# Shaping a nanobody against UPF0235 protein JO225_15270

A methionine sits on a strand of UPF0235 protein JO225_15270, offering a flexible, greasy side chain among isoleucine, leucine and several arginines. This mixed surface is the target site for a 125-residue nanobody. Every structure and outcome here is computed, with nothing measured.

Target: MTSRLEVLAKPGARAPGIIRRGDAVVVAVRERAVEGRANDALVRAVADWLGLAPSRVTLIRGESARRKLLMVDGIDEAELRARVAALREG

Starting binder: QVQLVESGGGVVQPGRSLRLSCAASGSVSNIVLMGWYRQAPGKQRELVASILSSNGKTNYADSVKGRFTISRDNSKNTMYLQMNSLKPEDTAVYYCYAYLEIDSDTWPPDLEQYWGQGTQVTVSS

A model of the two together, with the target as the first chain:
Amino acid sequence: MTSRLEVLAKPGARAPGIIRRGDAVVVAVRERAVEGRANDALVRAVADWLGLAPSRVTLIRGESARRKLLMVDGIDEAELRARVAALREG
Amino acid sequence: QVQLVESGGGVVQPGRSLRLSCAASGSVSNIVLMGWYRQAPGKQRELVASILSSNGKTNYADSVKGRFTISRDNSKNTMYLQMNSLKPEDTAVYYCYAYLEIDSDTWPPDLEQYWGQGTQVTVSS
Repeated sequence: MTSRLEVLAKPGARAPGIIRRGDAVVVAVRERAVEGRANDALVRAVADWLGLAPSRVTLIRGESARRKLLMVDGIDEAELRARVAALREG
Repeated sequence: QVQLVESGGGVVQPGRSLRLSCAASGSVSNIVLMGWYRQAPGKQRELVASILSSNGKTNYADSVKGRFTISRDNSKNTMYLQMNSLKPEDTAVYYCYAYLEIDSDTWPPDLEQYWGQGTQVTVSS
């Protein structure tokens, strides 16, 4: 089962992590937005958060943008929403 | 809408190779992602490989890295999976899939998923 996840990227962060800000999922990574490094780190962080191999998470829109759309394989949409709801508000 | 038709499956011995094809027709310009899933009897379906339309970036399951290569024909509309060094564990029905963007004026865009009928790959001595 493949689900979609919208995230907001925060590259170059001192404190990496995944939090919820209202309805938005914010993914902070230490890597700077240079030649896809932040995107690769973001994909790995999301996969780790969801307990999935990195290959199950694909960035499909927003490669050069703060708003990114990911495809997540292995979690249905209801479970993904529950995981998002459980995130710490920041 | 798209229609996806797989071909190239068969029965082969361990260590041999197969090349799967997925021909896409219809609204193919709207495809944002294509790939392959497989499902062995009694097992959950698993992602094998995917390829992004915008930049050609590929993604592979750990179990197939270094043995399988996904690609697209530059004359378009056909995706391939080159499967080398096949093992009995690769025995499965292989499904082509595609995600289409059906409304590009909104964020996030509306996406629609399409599947092929599947092609059987059997690796046995």

Numbering is sequential along each chain, without an antibody scheme. Swaps are always in the binder, and each variant is compared with its parent, the best design so far.

## Leu33 to Asn, Leu52 to Val, Tyr99 to Arg

Leu33 in CDR1 rests against target Met71, Leu52 in CDR2 against target Ile60, and Tyr99 in CDR3 against target Thr2 and Met71. The predicted effect on binding is negative, and the parent stays. No reliable pose emerges; polar replacements may suit the methionine poorly.

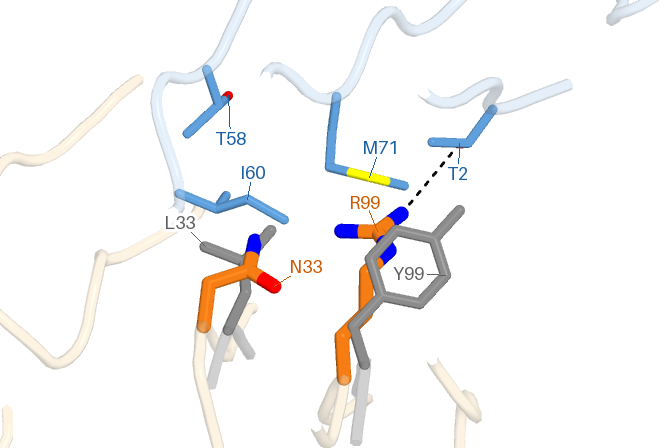
Tyr99 to Arg and Leu33 to Asn near target Thr2, Thr58, Ile60 and Met71, with old side chains gray, new ones orange and target residues blue. In every panel, a dashed line is a polar contact in that particular model; only those that persist from model to model count as bonds in the text.

## Leu52 to Val, Asp103 to Asn, Gln113 to Met

Leu52 leans on target Ile60. In CDR3, Asp103 has no steady partner and Gln113 grazes target Thr2. Computationally, this variant binds better and becomes the parent.

Val52 only brushes target Thr58, Leu59 and Ile60, the other new residues make no steady contact, and binder Leu111 gains target Met71. A smaller residue at 52 may let the binder settle differently, though no swap is isolated.

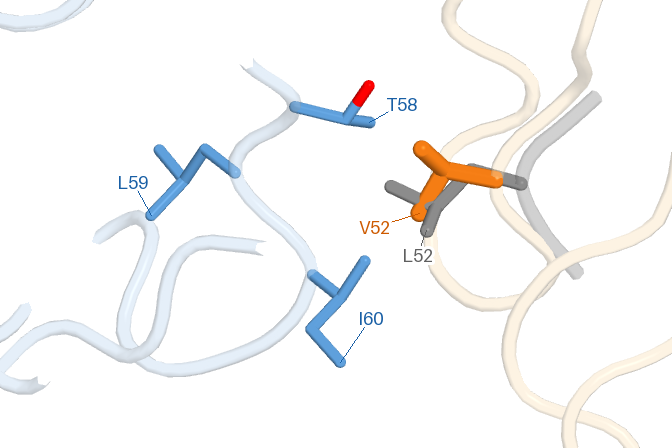
Leu52 to Val beside target Thr58, Leu59 and Ile60.

## Asn59 to Thr, Asp110 to Tyr, Leu111 to Met

Asn59 in CDR2 meets target Ser55. In CDR3, Asp110 skims target Arg4, while Leu111 lies against target Arg4 and Met71. These swaps seem strongly unfavorable to predicted binding and are dropped. Without a trustworthy pose, the cause is unclear.

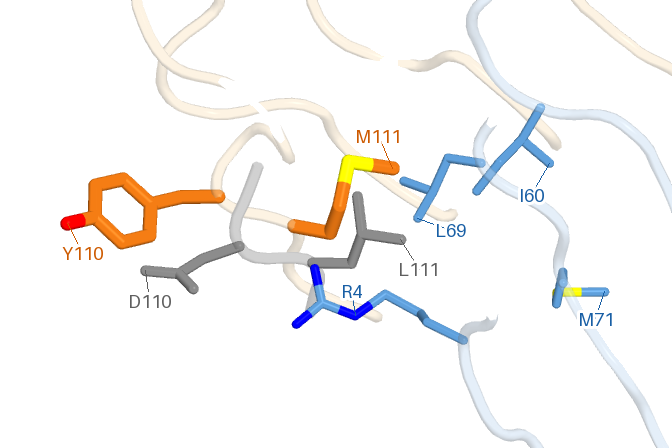
Leu111 to Met and Asp110 to Tyr near target Arg4, Ile60, Leu69 and Met71.

## Leu33 to Ile, Ser50 to Asn, Asn55 to Leu

Leu33 now contacts target Ile60. In CDR2, Ser50 grazes target Thr58 and Asn55 hydrogen-bonds to target Glu63. The predicted effect is strongly negative, so the parent stands. The pose is uncertain, but leucine cannot supply that hydrogen bond, which may contribute.

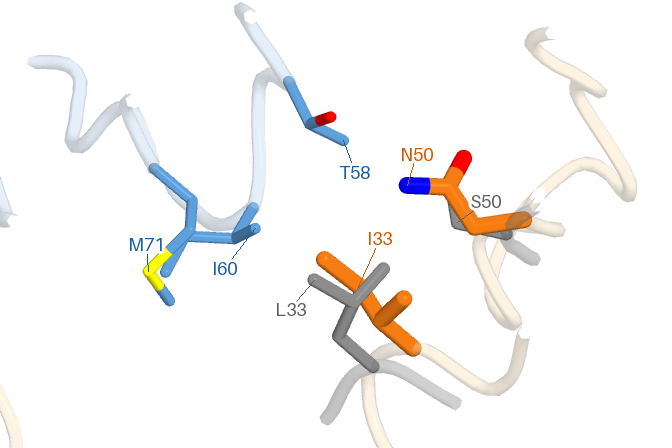
Leu33 to Ile and Ser50 to Asn near target Thr58, Ile60 and Met71.

## Leu33 to Ile, Ser50 to Trp, Leu111 to Ile

The leucines cover target Ile60, Arg4 and Met71, and Ser50 lightly touches target Thr58. Computationally, this variant binds far worse and is discarded. No dependable pose appears. Tryptophan may crowd the interface, or isoleucine's earlier branching may spoil the fit.

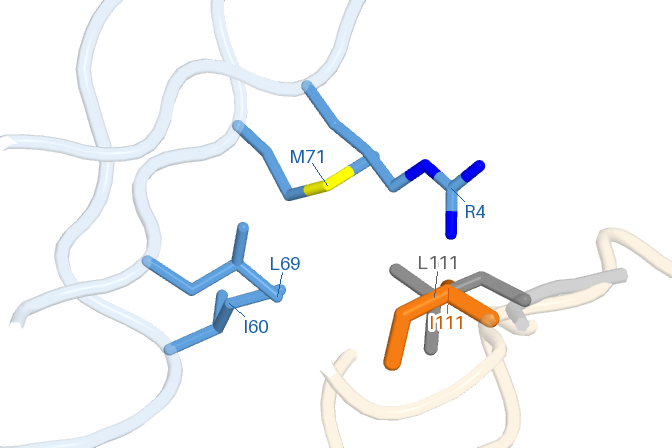
Leu111 to Ile near target Arg4, Ile60, Leu69 and Met71.

## Ser54 to Thr

Ser54 in CDR2 just reaches target Ile60. The swap seems inconsequential for predicted binding and is not kept. Threonine makes the same glancing contact, so its extra methyl apparently finds little to do.

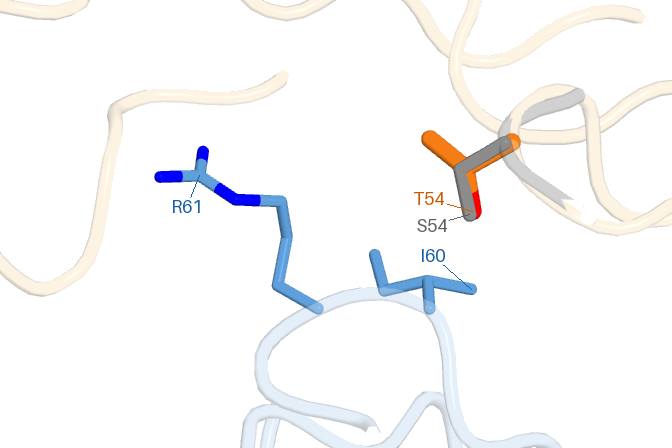
Ser54 to Thr beside target Ile60 and Arg61.

## Trp107 to Glu

Trp107 in CDR3 hydrogen-bonds to target Glu6 and nestles against it and target Arg61, Arg67, Lys68 and Leu69. The predicted effect is negative, and tryptophan stays.

No reliable pose remains. Although the neighborhood is largely basic, glutamate probably cannot replace a broad ring lying against long side chains, and it may repel target Glu6.

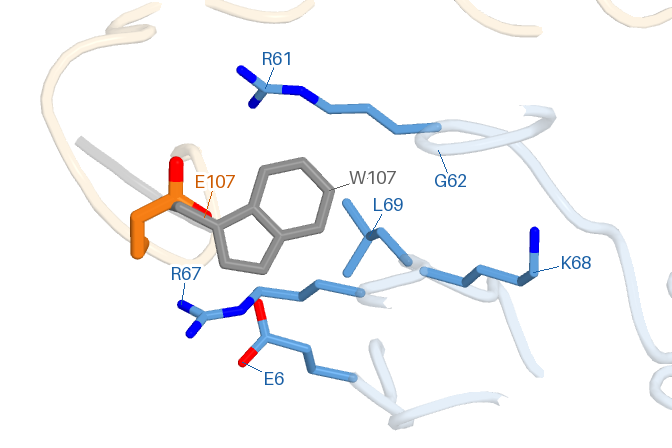
Trp107 to Glu among target Glu6, Arg61, Gly62, Arg67, Lys68 and Leu69.

## Leu33 to Thr, Glu101 to Gln, Leu111 to Arg

Glu101 in CDR3 forms a salt bridge with target Arg61, while the leucines contact target Ile60, Arg4 and Met71. Computationally, this variant binds much worse and is set aside. Its placement is uncertain, but Arg111 could put like charge beside target Arg4, and Thr33 offers less hydrophobic surface.

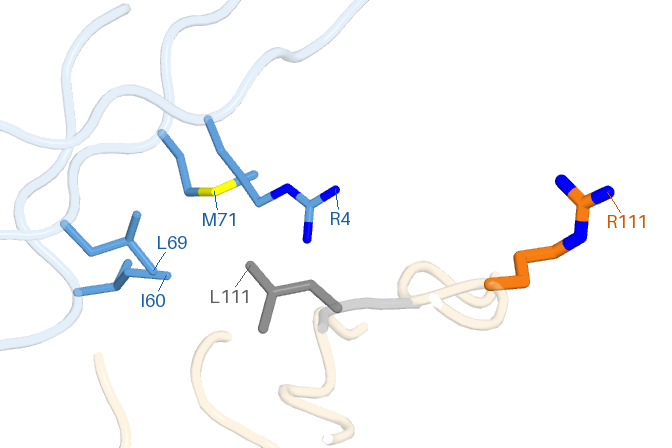
Leu111 to Arg, overlaid on the parent's pose, near target Arg4, Ile60, Leu69 and Met71.

## Glu101 to Gln

Here only the salt bridge partner of target Arg61 changes. The swap seems favorable to predicted binding and enters the parent.

Gln101 hydrogen-bonds to that arginine. Binder Pro109 gains contact with target Arg61 but loses a backbone hydrogen bond to target Arg4, and binder Pro108 leaves target Leu69. A neutral amide may cost less to strip of water than a carboxylate. The previous variant's decline therefore probably involves its leucine swaps.

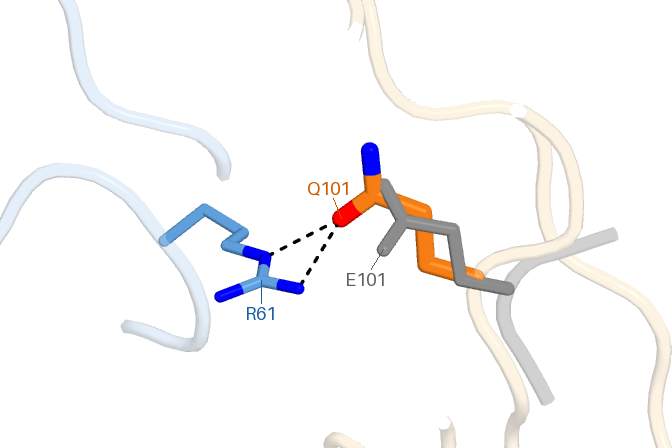
Glu101 to Gln beside target Arg61.

## Tyr99 to Asp, Trp107 to Phe, Leu111 to Phe

Tyr99 and Leu111 both touch target Met71, with Leu111 also making a backbone hydrogen bond to target Arg4. Trp107 retains its pocket beside target Glu6. The predicted effect is strongly negative, and the parent is retained. No convincing pose forms. Phe107 lacks a hydrogen-bond donor on its ring, and Asp99 brings charge toward methionine; either could matter.

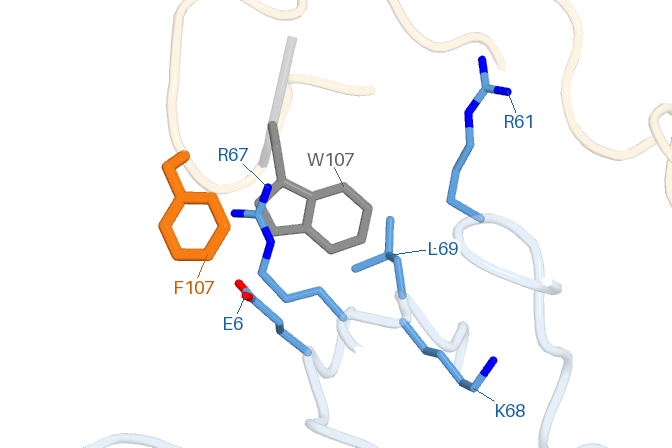
Trp107 to Phe, overlaid on the parent's pose, among target Glu6, Arg61, Arg67, Lys68 and Leu69.

## Ser50 to Tyr, Asn59 to Glu, Pro109 to Gln

Ser50 brushes target Thr58, while Asn59 hydrogen-bonds to it and touches target Ser55. Pro109 in CDR3 rests on target Arg61 and Leu69. Computationally, this variant binds far worse and is dropped. The pose is unresolved; added bulk in CDR2 or a looser CDR3 might be responsible.

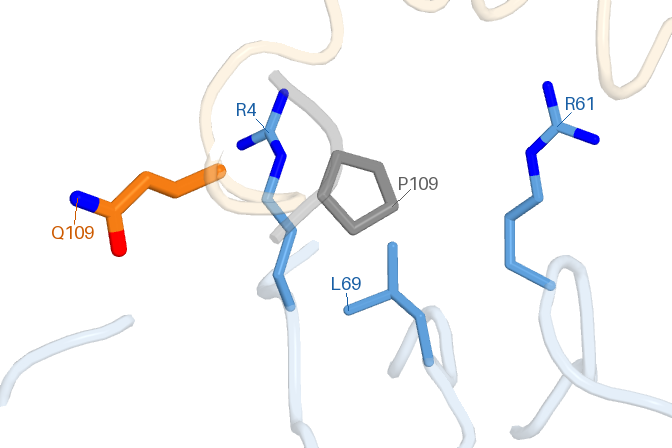
Pro109 to Gln, overlaid on the parent's pose, near target Arg4, Arg61 and Leu69.

## Ser50 to Gly, Asn55 to Asp, Glu112 to Asp

Asn55 hydrogen-bonds to target Glu63. Ser50 grazes target Thr58, and Glu112 in CDR3 grazes target Arg4. The combination seems strongly unfavorable to predicted binding and is not kept. No firm pose results, but repulsion between Asp55 and target Glu63 is a plausible contributor.

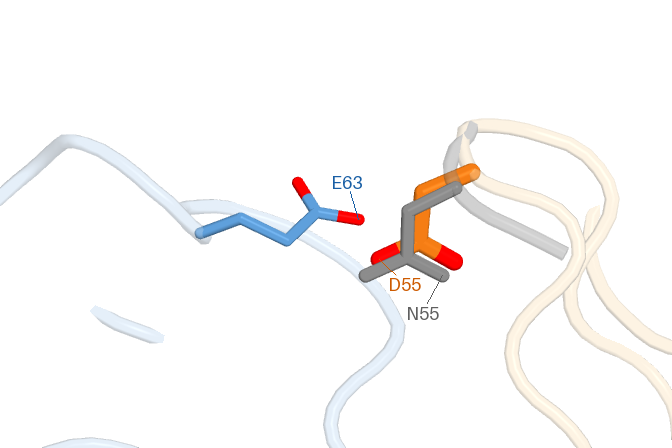
Asn55 to Asp beside target Glu63.

## Met34 to Gln, Asn55 to Thr, Thr58 to Lys

Binder Met34 in CDR1 and binder Thr58 in CDR2 lack steady target contacts, while Asn55 hydrogen-bonds to target Glu63. The predicted effect is positive, making this the parent.

Thr55 sits against target Glu63 without the hydrogen bond, so that bond appears dispensable. Gln34 and Lys58 find no steady partners, and the contacts do not explain the gain.

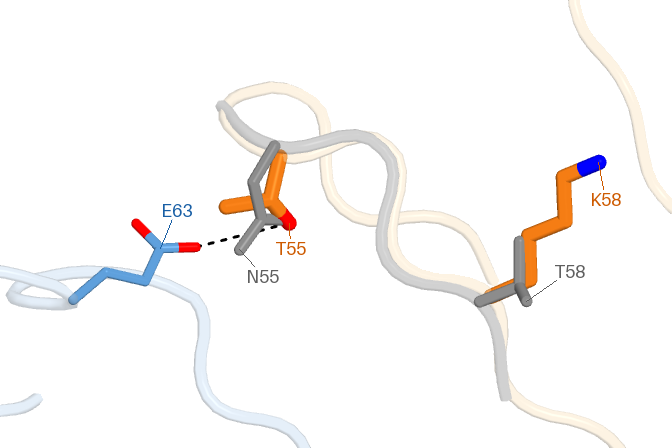
Asn55 to Thr and binder Thr58 to Lys, with target Glu63.

## Val32 to Pro, Val52 to Arg, Trp107 to Pro

Val32 in CDR1 touches target Arg61, Val52 now meets target Ile60, and Trp107 fills its pocket. Computationally, this variant binds much worse and is discarded. No credible pose appears. Losing the tryptophan ring is a likely factor, though the prolines could also distort their loops and arginine may suit target Ile60 poorly.

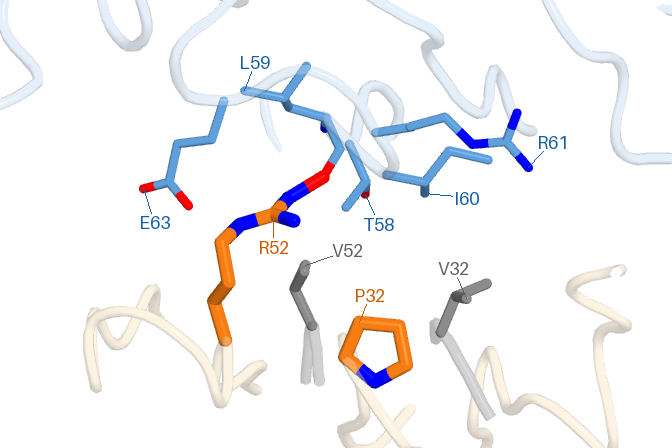
Val52 to Arg and Val32 to Pro near target Thr58, Leu59, Ile60, Arg61 and Glu63.

## Asp110 to Glu

Asp110 skims target Arg4. The swap seems inconsequential for predicted binding, and the parent stays. The longer acid still only skims the arginine. Elsewhere, binder Lys57 loses its salt bridge to target Asp40, for no evident reason.

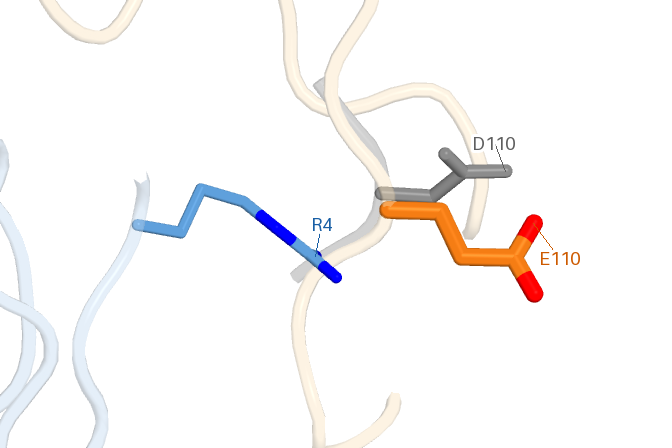
Asp110 to Glu beside target Arg4.

## Asn59 to Ser, Tyr99 to Ile, Asp110 to Glu

Asn59 hydrogen-bonds to target Thr58, Tyr99 contacts target Thr2 and Met71, and Asp110 grazes target Arg4. The predicted effect is positive, and all three swaps carry forward.

Ser59 lies against target Ser55, Ile99 keeps target Met71, and Glu110 remains peripheral. Binder Leu33 gains target Thr58 and framework Tyr37 presses against target Asp73, while Val52 loses target Ile60. Since Glu110 alone is neutral, the smaller residues at 59 and 99 may allow a closer fit, but their contributions cannot be separated.

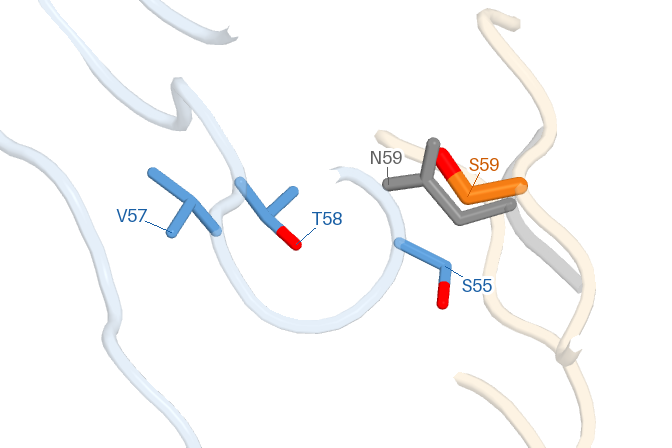
Asn59 to Ser near target Ser55, Val57 and Thr58.

## The resulting design

This last variant is the overall best, with a confidently modelled interface and far better predicted binding than the start. It carries Gln34, Val52, Thr55, Lys58, Ser59, Ile99, Gln101, Asn103, Glu110 and Met113.

Final binder: QVQLVESGGGVVQPGRSLRLSCAASGSVSNIVLQGWYRQAPGKQRELVASIVSSTGKKSYADSVKGRFTISRDNSKNTMYLQMNSLKPEDTAVYYCYAILQINSDTWPPELEMYWGQGTQVTVSS

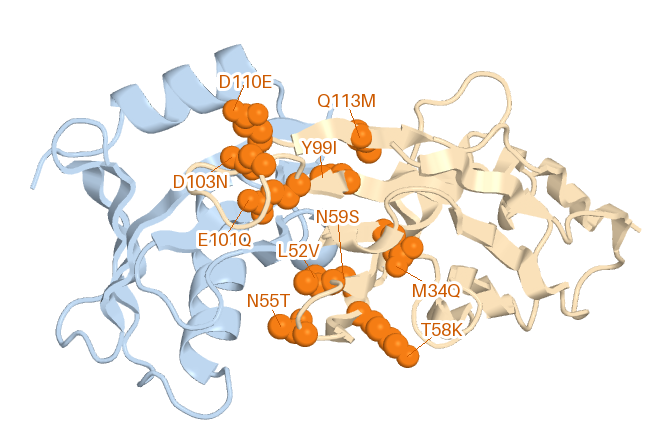
The whole final complex, with the target pale blue, the binder pale orange and side chains that differ from the start as orange spheres.

## What this target wants

The predictions favor hydrophobic cover over target Ile60, Leu69 and Met71, supplied by binder Leu33, Ile99, Pro109 and Leu111. They also favor tryptophan at 107 beside target Glu6, and glutamine over glutamate at 101 facing target Arg61. Both preferences rest on single swaps.

Around this core, the model places small polar binder residues Ser54 and Thr55 against target Glu63, and Ser59 against target Ser55. Binder Lys57 pairs with target Asp40, while framework Tyr37 and Leu47 meet target Asp73.

The predictions discourage replacing Trp107. More tentatively, because these swaps come only in groups, they discourage altering Leu33, Ser50 or Leu111, putting charge at 99, or pointing an acid at target Glu63.